Editing a minibinder against cyclic pyranopterin monophosphate synthase

The starting design was an 85-residue helical minibinder, modelled against a largely helical face of bacterial cyclic pyranopterin monophosphate synthase. All the structures and outcomes that follow came from computation, and none from experiment.

Target sequence: MVQSKEFTHLNTQGEVHMVDISEKNDTERTALAYGEIHMLEATAEAIQTQMIKKGEVLQVARVAGITAAKRTFEWIPLCHLVALTKCEIQFDWRNQTCLEVRCFTKTVGSTGVEMEALTGVQAALLTIYDMCKAIDRGMTMTNIGLLEKNGGRSGHFIRSSIKSKESDE

Starting binder sequence: GPDYENLTVEDLAEGVEGQFARMGLTPSDFDSLSEKDIKAVAKYLLDKLTEEELRAAAEDAKNAGYSEEVYNIVASAVKEYLEEQ

In silico complex, binder last:
Amino acid sequence: MVQSKEFTHLNTQGEVHMVDISEKNDTERTALAYGEIHMLEATAEAIQTQMIKKGEVLQVARVAGITAAKRTFEWIPLCHLVALTKCEIQFDWRNQTCLEVRCFTKTVGSTGVEMEALTGVQAALLTIYDMCKAIDRGMTMTNIGLLEKNGGRSGHFIRSSIKSKESDE
Amino acid sequence: GPDYENLTVEDLAEGVEGQFARMGLTPSDFDSLSEKDIKAVAKYLLDKLTEEELRAAAEDAKNAGYSEEVYNIVASAVKEYLEEQ
Repeated sequence: MVQSKEFTHLNTQGEVHMVDISEKNDTERTALAYGEIHMLEATAEAIQTQMIKKGEVLQVARVAGITAAKRTFEWIPLCHLVALTKCEIQFDWRNQTCLEVRCFTKTVGSTGVEMEALTGVQAALLTIYDMCKAIDRGMTMTNIGLLEKNGGRSGHFIRSSIKSKESDE
Repeated sequence: GPDYENLTVEDLAEGVEGQFARMGLTPSDFDSLSEKDIKAVAKYLLDKLTEEELRAAAEDAKNAGYSEEVYNIVASAVKEYLEEQ
């Protein structure tokens, strides 16, 4: 006699751990990535006072990041198309010359979304660079990484918070 | 800028919405965007795209499913853009 409970683990008699259809169910998956762009003080002031000729830098970069995250499978050959249910991009000035970008992604599915979050960050950073390069070719994009991921059977990842304090130096 | 004598505000707004669709934005993506975000990208697209490109993109607006609120924000951005020219 094998009931659904008998599908959860090997018992003392060596019977196969019962894996019901719940292992095939889609689950909520989230990821949070970050990165930084460093610039001249005059460039940072121009962004914040909306003096960049090409337009509103951070707003355009936010949308560019969202659209790029949805197209991650086009760039990363082993990534599958993932239908994101949420993608949010936030900006935070770490100091007068360092802008942090964060990208949060969410799906309900069988595949993690950390690559989509990383892609969103990088596309937002590239867009900031492109819009400001006429006045600051020396900008650098650095410290791009994964801060957190949740969901799936691989569990939870949280990066140590040390990186945010180093950007102040 | 571009000559818009042959396009109404409505025509331009549909073109911008069509371009949003070509970029892969779904209705739910706008839950994560402010009015300021939507207007900024709309004006950026009006500066970047030609009248022909906007007209071609307008066909993609038909099935995008964007809300009346999104449309109103985009139309407002078009009006602001034209006044700034």

The binder's third helix supplied much of the interface. Its Lys36, Asp37 and Ala40 gathered around target Gln59, with Asp37 also forming a salt bridge to target Arg62, while its Val41 and Tyr44 covered the target's nonpolar Val60, Val63 and Met131. Just before that helix, binder Leu33 rested on target Arg62, Val63 and Ile66. Earlier in the chain, the stretch from binder Arg22 to Asp29 met target Thr67, Lys70 and Arg71. Each trial edited the best design so far, called the template, and was judged against it.

1. The first trial combined G24E+S32N+K36E. The backbone of binder Gly24 had hydrogen-bonded to target Lys70, Ser32 had grazed the target near Lys86 and Glu88, and Lys36 had leaned on target Gln59. The predicted consequence was that binding worsened, so the starting design stayed. Glu24 gained a salt bridge to target Arg71 and Glu36 a hydrogen bond to Gln59, but they also sat near target Glu74 and Glu56, respectively. Repulsion between like charges may have outweighed the gains, though no edit was tested separately.

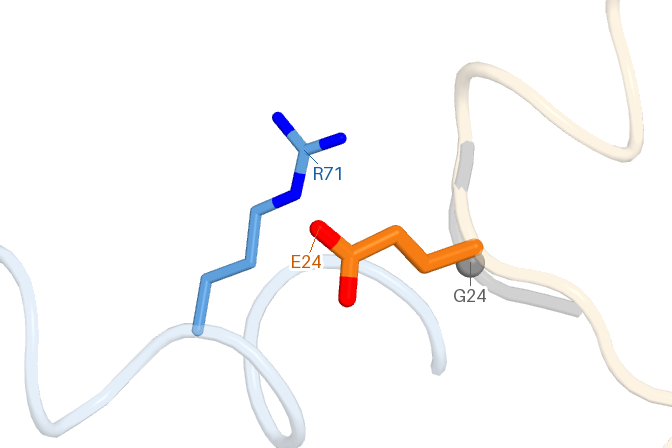
G24E beside target Arg71, with the old side chain in gray, the new one in orange and the target in blue. The close-ups each come from a single predicted structure, whose polar contacts are dashed; a bond that most other predictions lack is treated as absent in the text.

2. V41L lengthened a side chain in the binder's third helix that had rested against target Val63. The computed verdict was a severely impaired binder, and the edit was dropped. The variant could not be placed reliably on the target. Leucine is as nonpolar as valine, so the likely trouble was size or shape where the two helices came close.

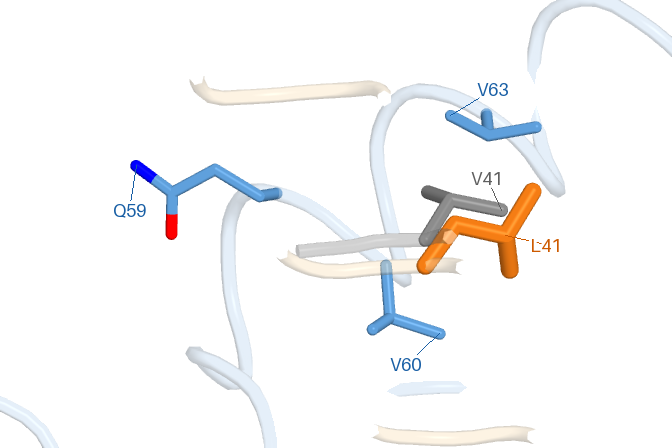
V41L with target Gln59, Val60 and Val63.

3. K36R exchanged one positive side chain for another at the third-helix position that lay against target Gln59. When this edit was made, predicted binding went up, and the variant became the template. Arg36 kept the Gln59 contact and also reached target Glu56, forming a salt bridge. Arginine's longer reach and broad charged tip probably let it engage a carboxylate that lysine had missed, which also fitted the suspected repulsion of glutamate here.

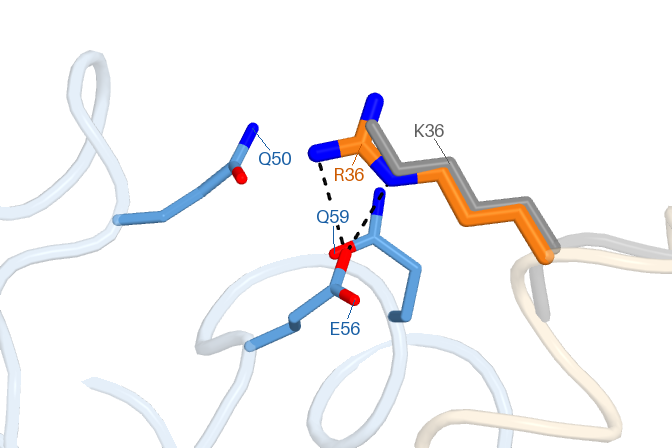
K36R with target Gln50, Glu56 and Gln59.

4. N63K put a positive charge in the binder's fourth helix, where Asn63 had made no lasting contact with the target. With this edit, the binder was expected to bind much as before, and the template was kept. Lys63 found no steady partner either, presumably because it lay outside the interface.

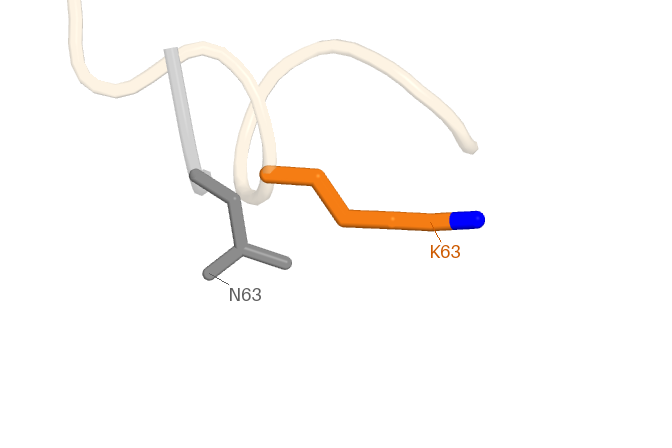
N63K, with no target residue near enough to draw.

5. L33V+D37A+V41R changed the binder's third helix and the loop before it. Leu33 had touched target Arg62, Val63 and Ile66, Asp37 had paired with Arg62, and Val41 had met target Val60 and Val63. The predicted effect on affinity was strongly detrimental, and the edits were discarded. No dependable bound arrangement emerged. A shortened nonpolar contact, a lost negative charge and a bulky arginine facing valines were all plausible causes, and this trial could not separate them.

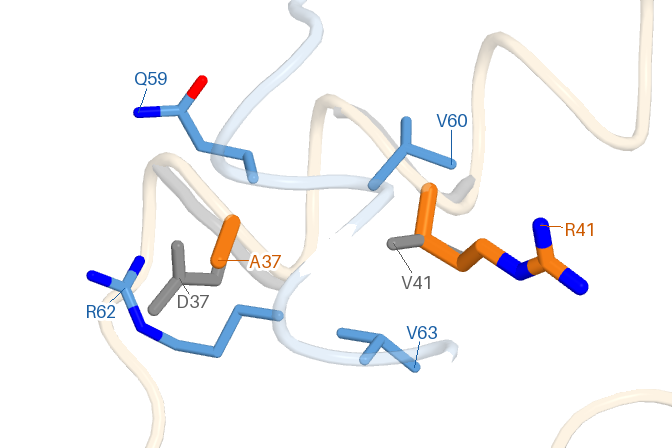
V41R and D37A, with the variant laid onto the earlier design's pose, beside target Gln59, Val60, Arg62 and Val63.

6. Next came T26E+V41A+E51D. Binder Thr26, in a loop, had only brushed target Lys70, Val41 had sat against target Val60 and Val63, and Glu51, in the fourth helix, had no steady target partner. The binder ended up with better predicted binding, and all three edits entered the template. Glu26 lay along Lys70 in a salt bridge, and binder Asp29 settled against the same lysine, although Gly24 lost its hydrogen bond to it. Ala41 still touched Val63. The added charge pair and a roomier fit at position 41 could each have helped, but the gain belonged to the set.

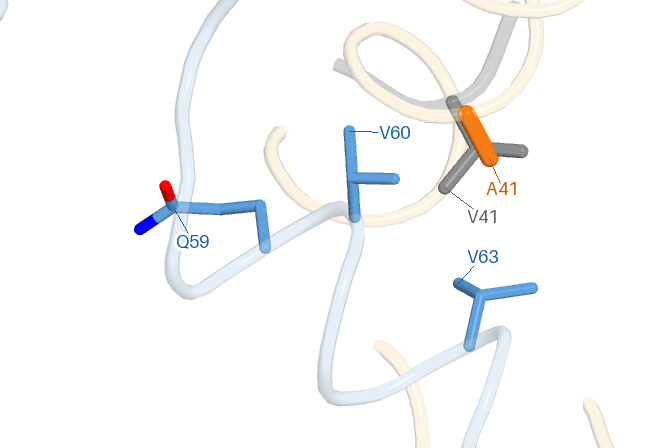
V41A with target Gln59, Val60 and Val63.

7. E26Q+D29L+Y44W replaced the binder's two acidic partners of target Lys70, along with the tyrosine that covered target Val60 and Met131. In the prediction, binding worsened sharply, and the template stood. The variant's position on the target was too uncertain for contacts to be read. Removing the charges around Lys70 may have been costly, or tryptophan's larger ring may have fitted poorly.

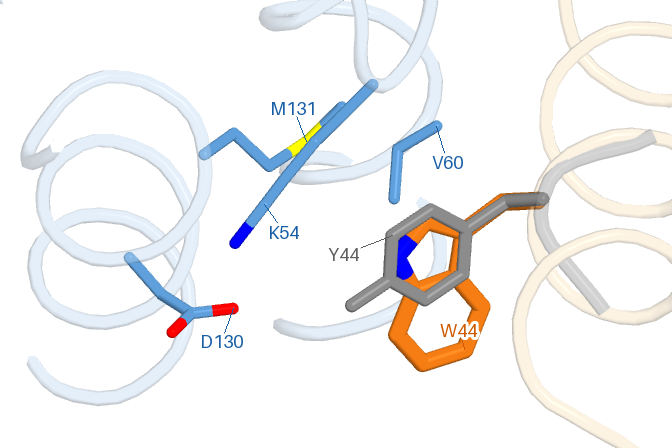
Y44W, with the variant laid onto the earlier design's pose, beside target Lys54, Val60, Asp130 and Met131.

8. R36N+D37Q+Y44W ran along the binder's third helix. Arg36 had bridged to target Glu56 and Asp37 to target Arg62, while Tyr44 had lain on target Val60 and Met131. The modelled verdict was a much poorer binder, which was set aside. It had no trustworthy placement, perhaps because neutral amides could not replace the two salt bridges. Tryptophan had again arrived with other edits, so its own effect remained unknown.

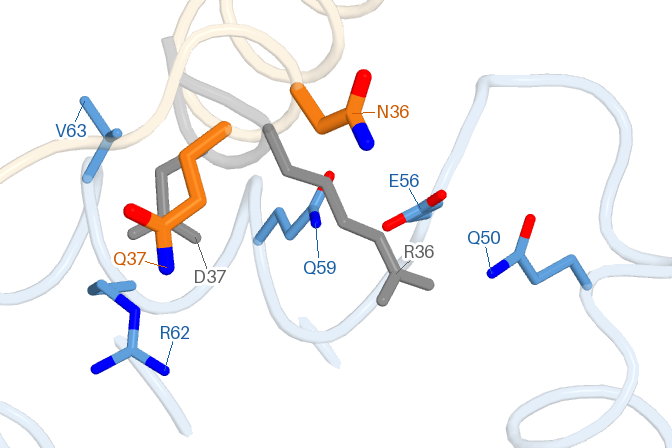
D37Q and R36N with target Gln50, Glu56, Gln59, Arg62 and Val63.

9. A61G removed a methyl group from the binder's fourth helix, at a position with no regular target contact. When it was made, predicted binding stayed about where it was, and the template did not change. Gly61 was likewise out of contact. Glycine generally makes helices less stable, but any such cost was not evident in this comparison.

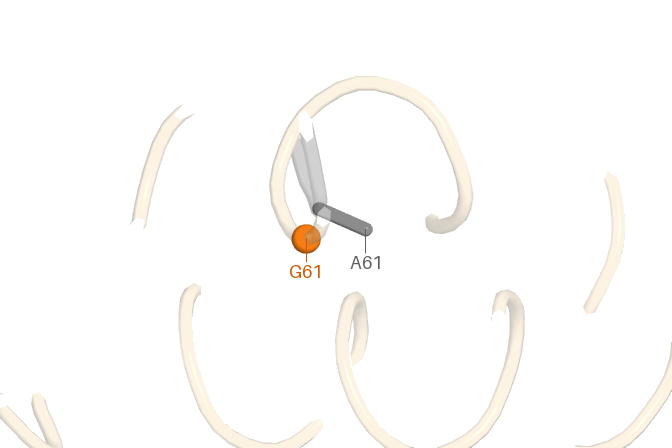
A61G, with no target residue within drawing range.

10. D37Q was then tried alone, replacing the binder aspartate that touched target Gln59 and formed a salt bridge with target Arg62. With this edit, the binder was expected to bind far less tightly, so aspartate stayed. No convincing complex was obtained. Glutamine can form hydrogen bonds, but it is longer and uncharged, which suggested that a short, negative side chain mattered beside Arg62. This edit alone could have sufficed for the large loss in trial 8.

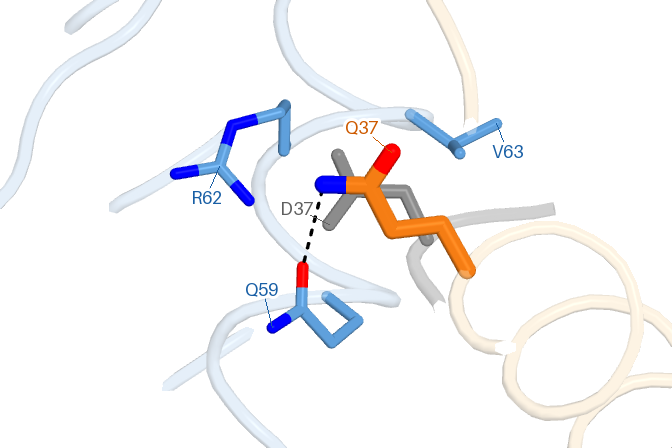
D37Q with target Gln59, Arg62 and Val63.

11. L25V+D37L+A41L altered binder Leu25, a loop residue on target Thr67, together with Asp37, the partner of target Arg62, and Ala41, which faced target Val63. The computed effect on affinity was heavily detrimental, and nothing was carried forward. How the variant would sit was unresolved. Losing the charge at 37 and crowding position 41 both echoed earlier single edits, while the part played by Val25 could not be judged.

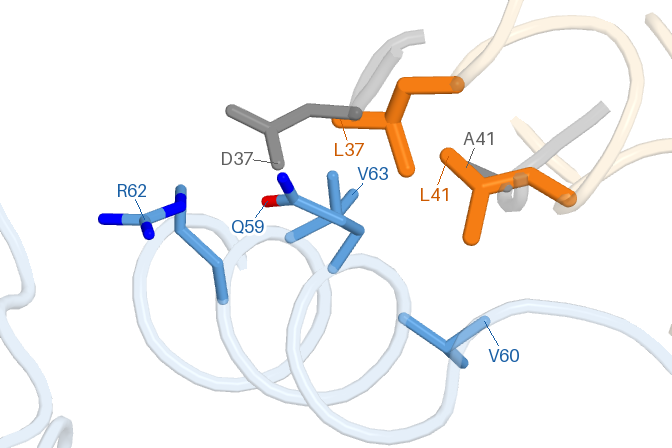
D37L and A41L with target Gln59, Val60, Arg62 and Val63.

12. S28H placed a larger polar side chain in the binder's second helix, where Ser28 had no consistent contact with the target. This time the binder came out binding better in the model, and it became the template. His28 hydrogen-bonded to the backbone of target Leu84 and Thr85 and nestled against Thr85. Binder Glu26 lay less closely on target Lys70 but kept its salt bridge. Histidine's ring probably spanned a gap that serine could not, reaching available backbone groups at the start of a target strand.

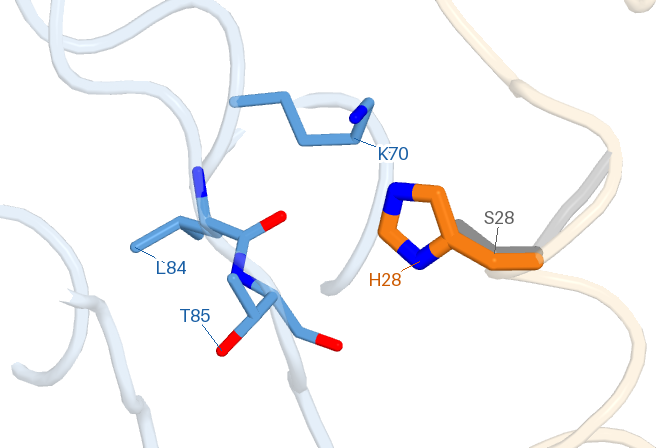
S28H with target Lys70, Leu84 and Thr85.

13. E26G removed the binder loop side chain that formed a salt bridge with target Lys70. The consequence was weaker predicted binding, so glutamate was retained. Gly26 only skimmed Lys70, and binder His28 no longer rested against target Thr85, although Gly24 recovered its backbone hydrogen bond to Lys70. The charge pair was probably worth more than that bond, and a more flexible loop may have added to the loss.

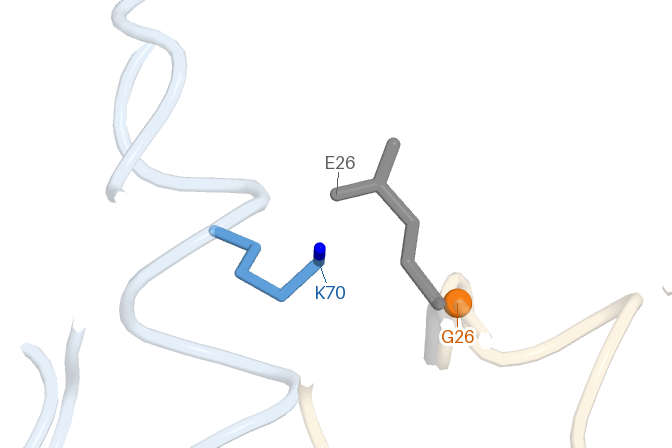
E26G with target Lys70.

14. G24Y added an aromatic ring to the same binder loop, where Gly24 had made only glancing contact with target Lys70 and Arg71. The predicted verdict was a roughly equivalent binder, and the edit was not adopted. Tyr24 lay against target Lys70, Arg71 and Phe73, but binder Arg22 lost its backbone hydrogen bond to Arg71, and Leu25 came away from target Thr67. The new contacts apparently just paid for the old ones.

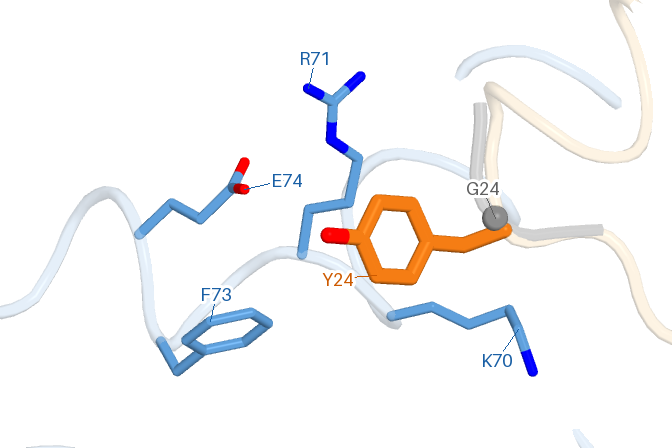
G24Y with target Lys70, Arg71, Phe73 and Glu74.

15. D37V put a compact, nonpolar side chain in place of the binder aspartate that lay against target Gln59 and paired with target Arg62. Once it was made, predicted binding went down steeply, and the template held. Val37 still touched both residues but could form no salt bridge. Binder Ser32 also lost a hydrogen bond that the template made to the backbone of target Cys87, and Leu33 left target Val63 and Ile66. Filling the space seemed insufficient, and the charge pair may have helped seat its neighbors.

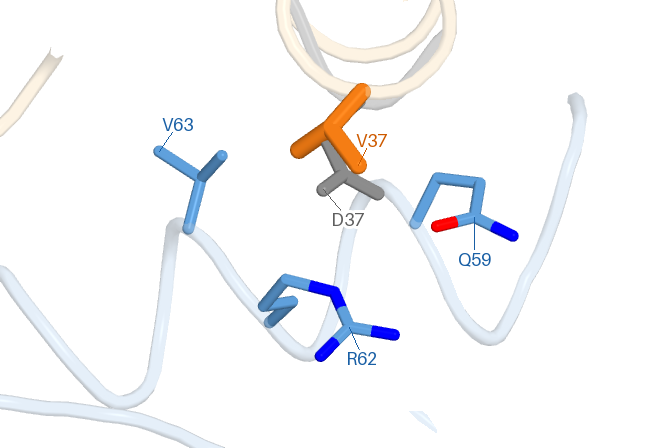
D37V with target Gln59, Arg62 and Val63.

16. L33E introduced a negative charge where the binder's loop leucine had lain across target Arg62, Val63 and Ile66. With it, the binder was expected to hold the target far more weakly, and leucine was kept. Glu33 made no stable target contact, binder Ser32 lost its bond to target Cys87, and Arg36 and Ala40 no longer rested on target Glu56. Even with Arg62 nearby, this patch seemed to need a nonpolar partner, probably because burying a carboxylate against valine and isoleucine is costly.

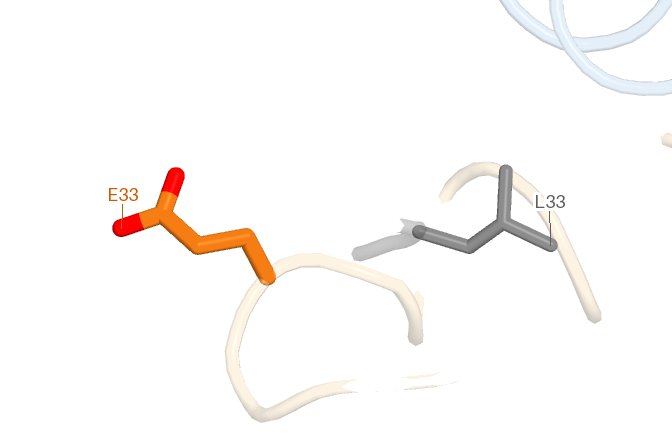
L33E, with the old binder laid onto the new pose and no target residue close enough to draw.

The best design overall came from trial 12 and carried T26E+S28H+K36R+V41A+E51D. Its predicted binding was far better than that of the starting design, and its interface was modelled with confidence.

Final binder sequence: GPDYENLTVEDLAEGVEGQFARMGLEPHDFDSLSERDIKAAAKYLLDKLTDEELRAAAEDAKNAGYSEEVYNIVASAVKEYLEEQ

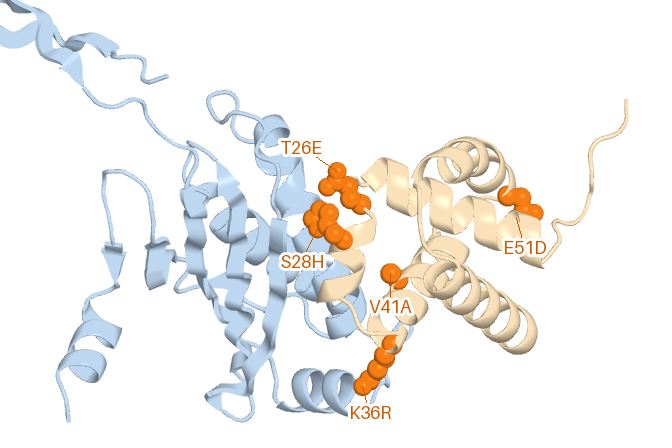
The whole final complex, with the target in pale blue, the binder in pale orange and the side chains that differ from the start as orange spheres.

For this target, the predictions favored a closely fitted nonpolar center bordered by matched charges. In the center, they favored leucine at binder position 33 against target Val63 and Ile66, and a small side chain at 41, where alanine was part of an improved set and leucine alone was very damaging. Binder Tyr44 covered target Val60 and Met131, and binder Met23 and Leu25 covered target Thr67, though none was tested alone.

Around that center, the predictions favored aspartate at binder position 37 for target Arg62, arginine at 36 for target Glu56, and glutamate at 26, alongside Asp29, for target Lys70. Histidine at 28 extended the interface to the backbone of target Leu84 and Thr85. Single edits in the fourth helix offered little, as did a ring at 24 that traded one set of contacts for another. The changes to avoid, by these predictions, were removing the acid at 37 or 26, adding bulk at 41, putting an acid at 33 and, less certainly, placing a negative charge beside target Glu56.